# Binder variants against Regulator of G-protein signaling 13

The target is Regulator of G-protein signaling 13.

Target sequence: MSRHICWICKLCRDESKRLPSNLTLDEVLKWAQSLESLMATKYGPIVYTAYLKLEHSDENIKFWMACETYKKIASRRGRISRAKKLYNIYIQPQSPREINIDSTTREAIIKSIREPTQTCFEEAQKIVYMHMEMDSYPRFLKSEMYQQLLKTVQSQSS

Starting minibinder: MSKEEIMKLEYEFEIRRYGKGIKVLERILEELDREKKEAGGKSKELLEAIEMAEFLLYTHYHLRDRYKRQLREVRKVLA

Predicted starting complex, target first:
Amino acid sequence: MSRHICWICKLCRDESKRLPSNLTLDEVLKWAQSLESLMATKYGPIVYTAYLKLEHSDENIKFWMACETYKKIASRRGRISRAKKLYNIYIQPQSPREINIDSTTREAIIKSIREPTQTCFEEAQKIVYMHMEMDSYPRFLKSEMYQQLLKTVQSQSS
Amino acid sequence: MSKEEIMKLEYEFEIRRYGKGIKVLERILEELDREKKEAGGKSKELLEAIEMAEFLLYTHYHLRDRYKRQLREVRKVLA
């Protein structure tokens, strides 16, 4: 545990040092075009996740990101192990980071969890993405965090 | 050396750096999953470590993929 935490903290610090100096006006303006555009930028996913963490509502983005890396798993045994982890954290009722999905979607995941496909979380992933598009993403664009970052990069470009 | 050649070397370096980080993070996630099963219950610190490792794994893939795209564009210019 402690050795892994040390390595995780080191990687986090290394990336944190890069963010402030690499952020451009062009990128920050792209975040406002759409959630899709934000997620496609270099630092949009990182900043948006930080915003949601401050609001104590980052389960949707973290589940979405975990689904993206889950799709990259080639081995069947790796998929089984990772899918059980995703289920226990995000899907199981009263789980620590339970996402808001309908019972039909939850039951479909439960039925597939013992032999999960690459696409078994795809419907749940779309639902949490839609929740973000309709609620937290518009709120991020109006937030003090986004507005101050925009002002900062505007002053640096002039 | 041209600006494009310098950019190519930078992108190649970043791709390798993120690639190494991905391998470490995947190993850490496997080890953390084993520790969770052995604990039989939930530890707050263990859950937070898993969540941070998963976040870093995503951002490493995301950034490496972007550098790969940039490298392809620079190679077209240099070709």

All structures and binding effects described here are computed predictions rather than measurements.

## The binder's two helices

What happens with Leu29Phe, at a first-helix leucine that makes a backbone hydrogen bond with the target's Lys85?

Prediction: Modelled affinity is about the same, and the starting design remains the incumbent, the best design so far. Phe29 lies against the target's Arg82 and Lys85, while binder Leu32 loses contact with target His4. Gains and losses may cancel.

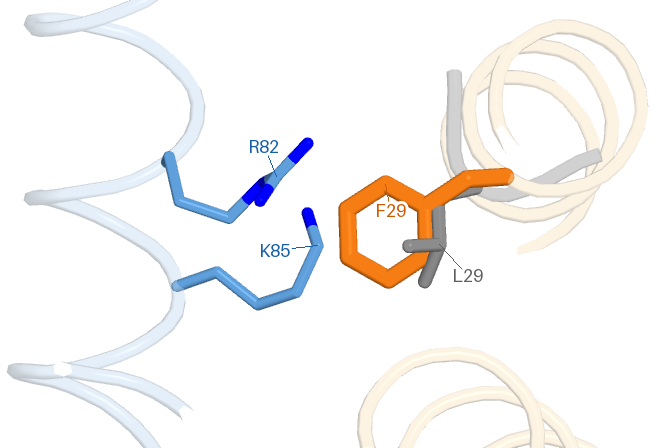
Leu29Phe, with the old side chain gray, the new one orange, and target Arg82 and Lys85 blue. These views use one predicted model apiece and draw its polar contacts as dashes; some don't hold up in repeat predictions, and the text doesn't count them.

How does Glu14Tyr+Arg27Val fare, given that Glu14 forms a salt bridge with target Arg18 and Arg27 grazes target Trp7?

Prediction: Computed affinity falls, and the variant is dropped. The binder sits differently, with Tyr14 against target Glu144 and Val27 against target Lys53. Losing the salt bridge may contribute, but the two replacements cannot be separated.

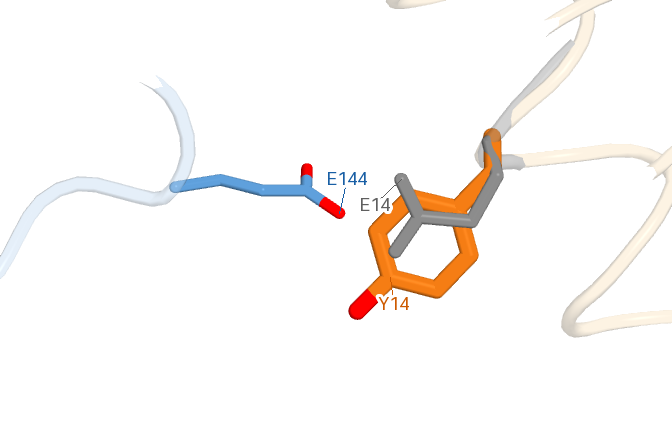
Glu14Tyr near target Glu144, with the old binder laid onto the new pose.

On the second helix, Ala49 lightly touches the target's Ile5 and Ile8, and Phe55 rests against its Ile46, Thr49 and Met65. What does Ala49Met+Phe55Leu do?

Prediction: The pair is predicted to destabilize the complex greatly and is not kept. The binder cannot be placed reliably, so no new contacts explain the result. Methionine might crowd its site, or leucine might fill the phenylalanine's space poorly.

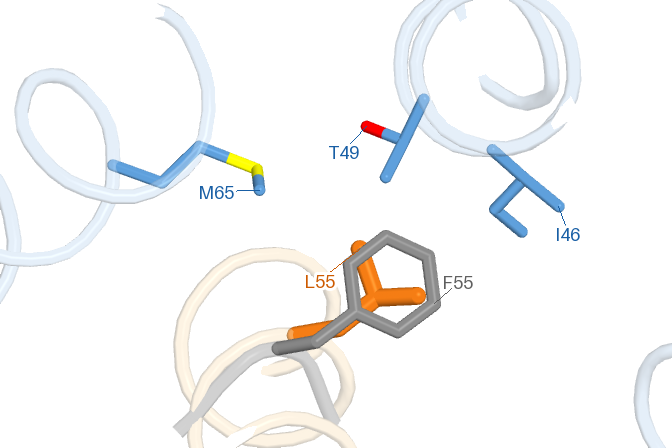
Phe55Leu with target Ile46, Thr49 and Met65.

What about Leu29Lys+Leu46Trp, which replaces the leucine beside target Lys85 and another that contacts target Met1?

Prediction: Expected affinity falls steeply, and the starting design stays. Again the binder's placement is too uncertain to read contacts from. Repulsion between Lys29 and the target's Arg82 and Lys85 is one possible cause, and the bulk of Trp46 is another.

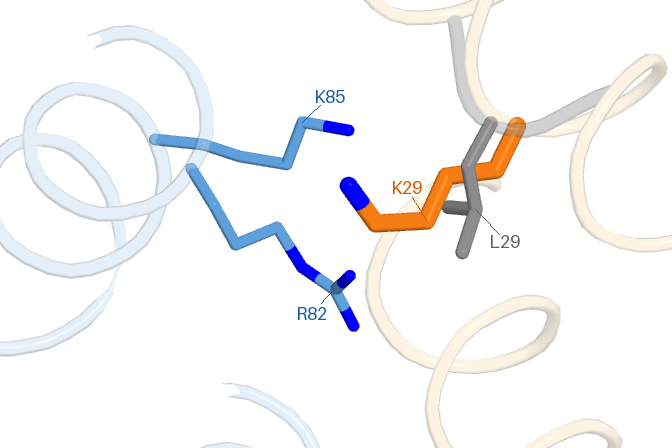
Leu29Lys near target Arg82 and Lys85, with the variant laid onto the earlier design's pose.

## Around the target's Lys42 and Lys85

Binder Arg66, on the second helix, hydrogen bonds to the backbone of target Ala40 and lies along Thr41 and Lys42 in the same loop. What is the effect of Arg66Trp?

Prediction: The replacement is predicted to boost binding greatly, and this variant becomes the incumbent. Trp66 gives up the Ala40 bond and rests on target Lys42. Binder Tyr67 now also presses against that lysine, and binder His62 gains a hydrogen bond to its backbone. The likely benefit is that a positive charge next to Lys42 gives way to a broad ring, suited to the lysine's hydrocarbon stem.

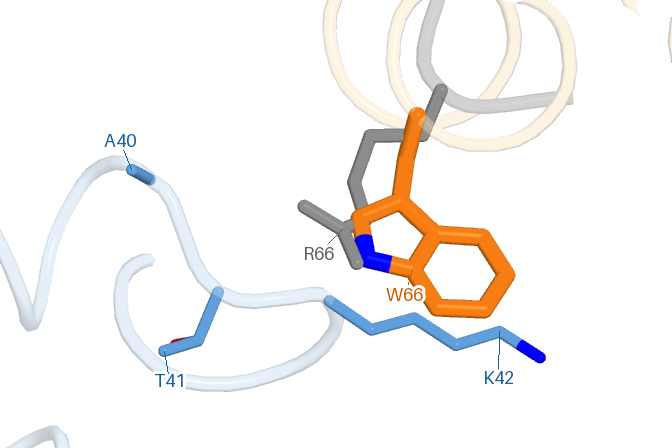
Arg66Trp with target Ala40, Thr41 and Lys42.

Neither Lys36 nor Lys37, on the binder's first helix, keeps steady contact with the target. What comes of Lys36Tyr+Lys37Asp?

Prediction: Computed affinity rises, and both replacements join Trp66 in the incumbent. Tyr36 leans on target Lys85, and Asp37 forms a salt bridge with it. Binder Leu29 and Glu51 also gain contacts with target Arg82 and Lys62, respectively. Removing positive charge near a basic surface probably helps, though neither replacement can be credited alone.

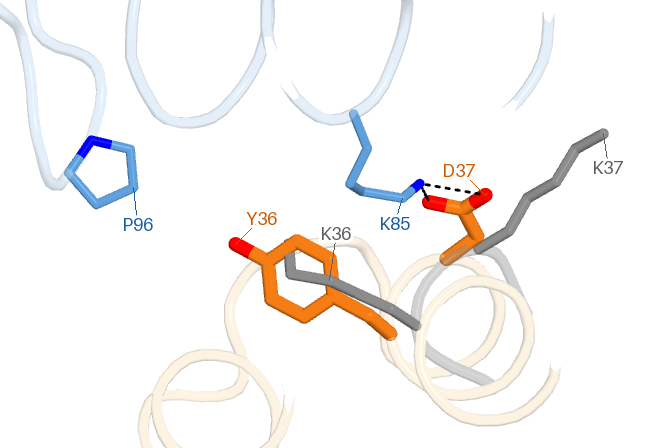
Lys36Tyr+Lys37Asp with target Lys85 and Pro96.

What if Asp37Glu lengthens the acid that pairs with target Lys85?

Prediction: The change is predicted to be harmless but brings no gain, so Asp37 stays. Glu37 only brushes Lys85, while binder Tyr18 regains a hydrogen bond to target Glu15. The salt bridge appears dispensable, suggesting that removing the lysines may have mattered more than forming this pair.

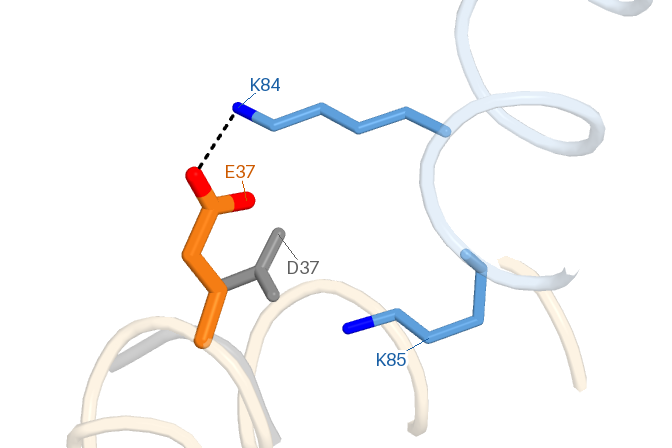
Asp37Glu with target Lys84 and Lys85.

## The target's N-terminal end

Binder Glu31 lies against target His4 and hydrogen bonds to it. How does Glu31Ala compare?

Prediction: Modelled affinity holds level, and the incumbent is retained. Ala31 scarcely reaches His4. The hydrogen bond probably contributes little, as is common where water can serve both partners.

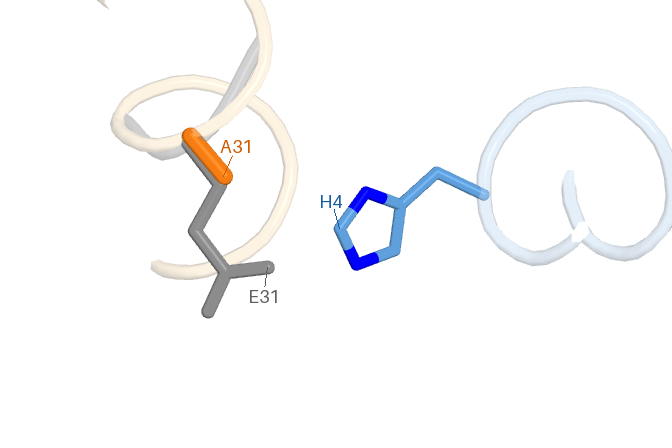
Glu31Ala beside target His4.

What follows from Ile28Thr+Glu35Ser, where Ile28 contacts the target's His4, Trp7 and Ile8, and Glu35 hydrogen bonds to its Ser2?

Prediction: Binding is expected to change little, and neither replacement is kept. Thr28 still meets His4 and Ile8 but leaves Trp7, and Ser35 merely skims target Met1. Binder Tyr18 gains contact with target Glu15, which may compensate, or this edge may simply be tolerant.

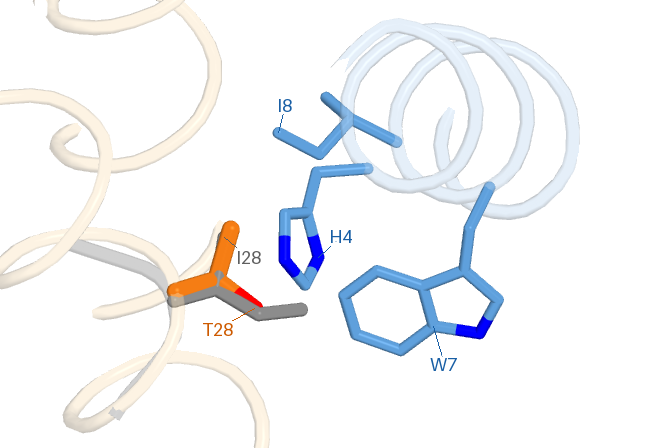
Ile28Thr with target His4, Trp7 and Ile8.

## The central interface and the target's basic residues

Binder Glu30 has no lasting target partner, whereas Phe55 sits against target Ile46, Thr49 and Met65. What does Glu30Asn+Phe55Met do?

Prediction: The pair is predicted to be harmless, and the incumbent stands. Met55 retains only the Thr49 contact. An aromatic ring therefore seems unnecessary here. Flexible methionine may fit where branched leucine does not, but the earlier loss with Phe55Leu could equally have come from Ala49Met.

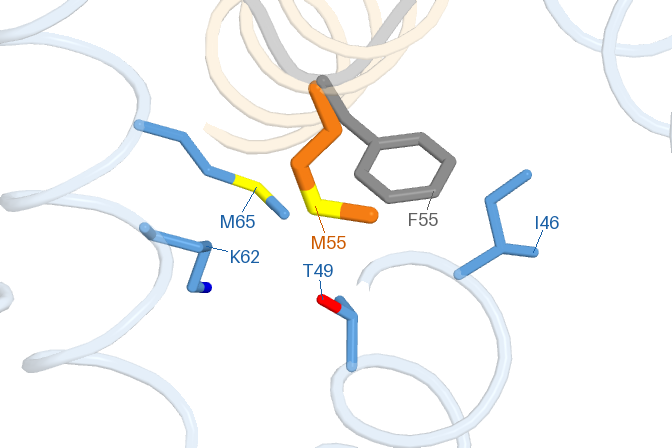
Phe55Met with target Ile46, Thr49, Lys62 and Met65.

How does Glu35Gln+Glu51Asp fare, when Glu35 bonds to target Ser2 and Glu51 forms salt bridges with target Lys62 and Arg97?

Prediction: Computed affinity is essentially unchanged, and the variant is set aside. Gln35 has no steady partner, and some contacts elsewhere lapse. Asp51 keeps both salt bridges, so a shorter acid apparently suffices.

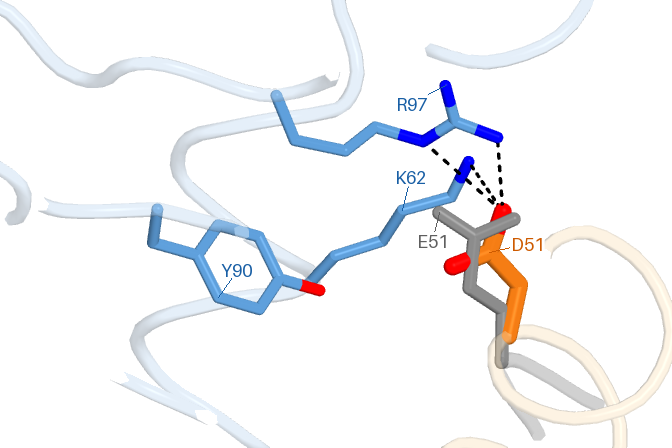
Glu51Asp with target Lys62, Tyr90 and Arg97.

Binder Glu48 just reaches target Arg97, while Glu54 makes a salt bridge with target Arg82 and a hydrogen bond with target Tyr90. What happens with Glu48Gln+Glu54Gly?

Prediction: The complex is predicted to be about as stable as before, and the incumbent stays. Neither new residue holds a target contact. The contacts do not explain this tolerance, although the cost of stripping water from Glu54 may offset its bonds.

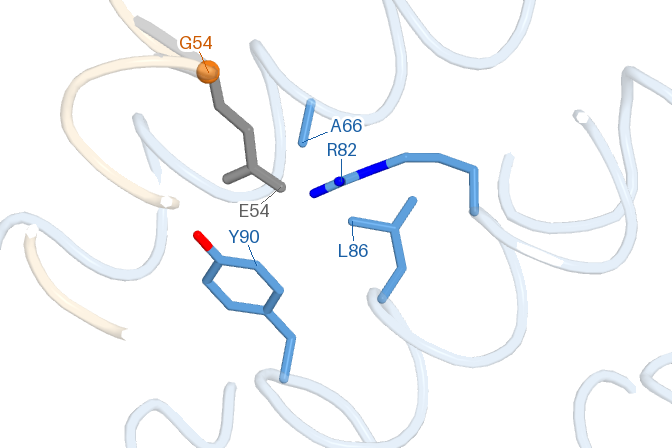
Glu54Gly with target Ala66, Arg82, Leu86 and Tyr90.

Binder Asp33 pairs with the target's Arg82 and touches its Lys85, and binder Tyr58 covers its Pro45, Trp64, Met65 and Glu68. What is the effect of Asp33Lys+Tyr58Trp?

Prediction: This variant is predicted to diminish binding sharply and is rejected. Trp58 adds contacts with target Met39 and Thr69, but Lys33 puts a positive charge beside Arg82. Binder Glu54 also loses its salt bridge to Arg82, and binder Tyr36 leaves Lys85. Charge repulsion is the likely cause, though this pair alone cannot establish it.

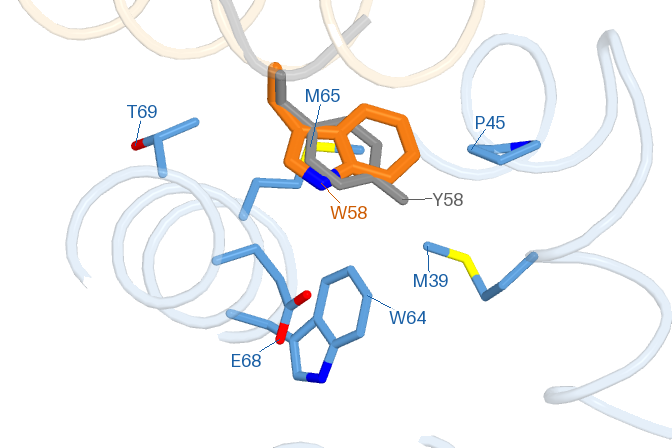
Tyr58Trp with target Met39, Pro45, Trp64, Met65, Glu68 and Thr69.

What if Tyr36Asp puts an acid in place of the ring that leans on target Lys85?

Prediction: Expected affinity hardly moves, so Tyr36 is retained. Asp36 forms a salt bridge with Lys85. A lysine offers both a hydrocarbon stem and a charged tip, and engaging either seems to serve about equally here.

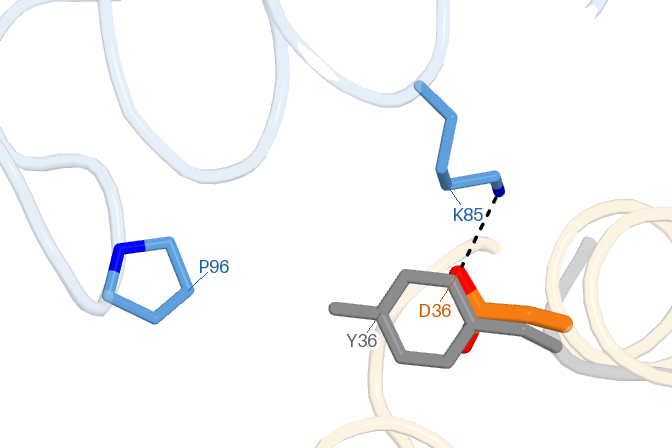
Tyr36Asp with target Lys85 and Pro96.

## The target's first helix and the surface around Trp64

How does Glu35Tyr+Leu56Val compare, given that Glu35 bonds to target Ser2 and Leu56 nestles against target Leu11 and Cys12?

Prediction: The replacements are predicted to be harmless, but are not carried forward. Tyr35 finds no stable contact, and Val56 meets target Ile8 and Cys12. The smaller hydrophobic side chain probably still covers enough of this helix.

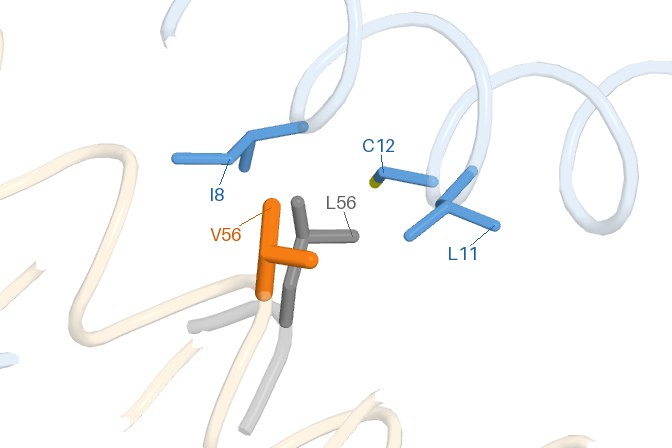
Leu56Val with target Ile8, Leu11 and Cys12.

What comes of Glu31His+Glu48Ile, which replaces the hydrogen-bond partner of target His4 and the acid that grazes target Arg97?

Prediction: Modelled binding stays much the same, as does the incumbent's lead over the starting design, and neither replacement is adopted. Neither new residue engages the target steadily, and binder Ile28 loses contact with His4. Like Glu31Ala, this suggests that His4 contributes little.

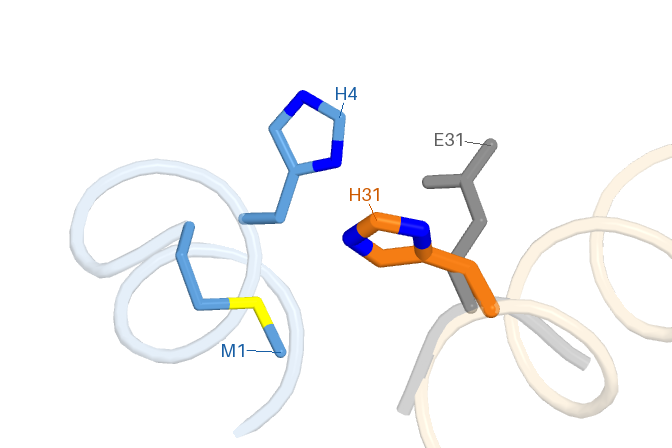
Glu31His with target Met1 and His4.

What does Tyr58Trp do alone, at the ring covering target Pro45, Trp64, Met65 and Glu68?

Prediction: Computed affinity is about level, and Tyr58 stays. Trp58 keeps those contacts and again extends to target Met39 and Thr69, without evident benefit. The large predicted loss with Asp33Lys+Tyr58Trp therefore points to the charge reversal at binder position 33.

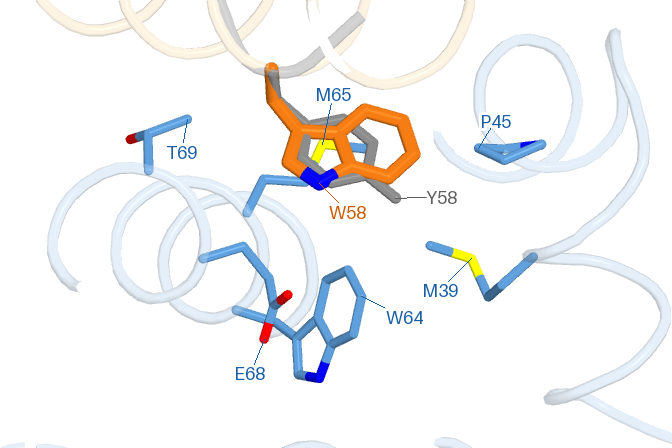
Tyr58Trp with target Met39, Pro45, Trp64, Met65, Glu68 and Thr69.

Binder Ala49 makes only glancing contact with target Ile5 and Ile8. How does Ala49Arg fare?

Prediction: It is predicted to be harmless and does not displace the incumbent. Arg49 lies against Ile5, while binder Glu45 loses its contact there and binder Glu31 leaves target His4. Position 49 evidently accepts a long side chain, so size there is an unlikely sole explanation for the Ala49Met+Phe55Leu result, which remains unresolved.

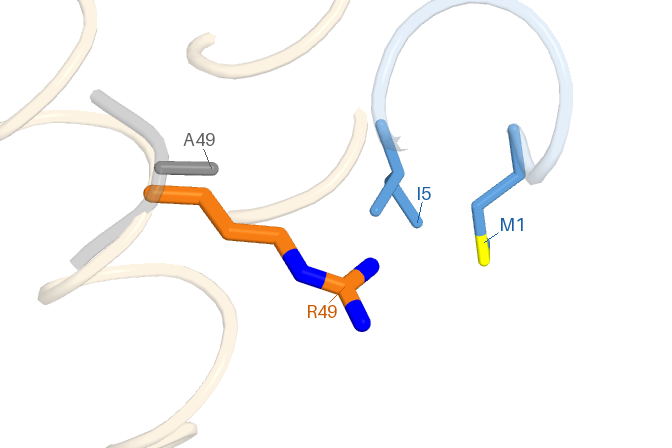
Ala49Arg with target Met1 and Ile5.

## The whole interface

The best design overall carries Lys36Tyr+Lys37Asp+Arg66Trp. Its predicted affinity is far above that of the start, and its interface is modelled with confidence.

Final sequence: MSKEEIMKLEYEFEIRRYGKGIKVLERILEELDREYDEAGGKSKELLEAIEMAEFLLYTHYHLRDWYKRQLREVRKVLA

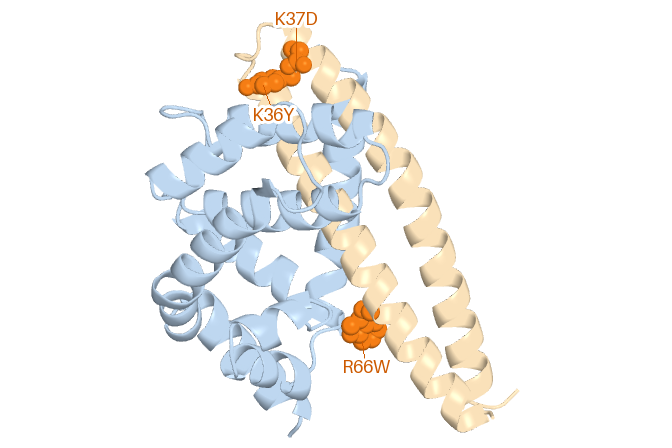
The final complex, with the target pale blue, the binder pale orange, and side chains that differ from the start as orange spheres.

What does this target want from a binder? The predictions favor aromatic or acidic side chains opposite its basic residues. The clearest case is tryptophan at binder position 66, against target Lys42. Facing target Arg82 and Lys85, they favor aspartate at binder position 33, tyrosine or aspartate at 36, and either acid at 37.

The binder's second helix supplies the modelled hydrophobic center, including Met52, Phe55, Leu56 and Tyr58. Methionine at 55, valine at 56 and tryptophan at 58 are tolerated without predicted gain. Either acid serves at binder position 51, while the polar contacts at 31, 35 and 54 appear dispensable.

The predictions chiefly argue against positive charge near the target's Lys42, Arg82 and Lys85. They also disfavor Glu14Tyr+Arg27Val and, more strongly, Ala49Met+Phe55Leu and Leu29Lys+Leu46Trp, although no single replacement in those pairs can be blamed.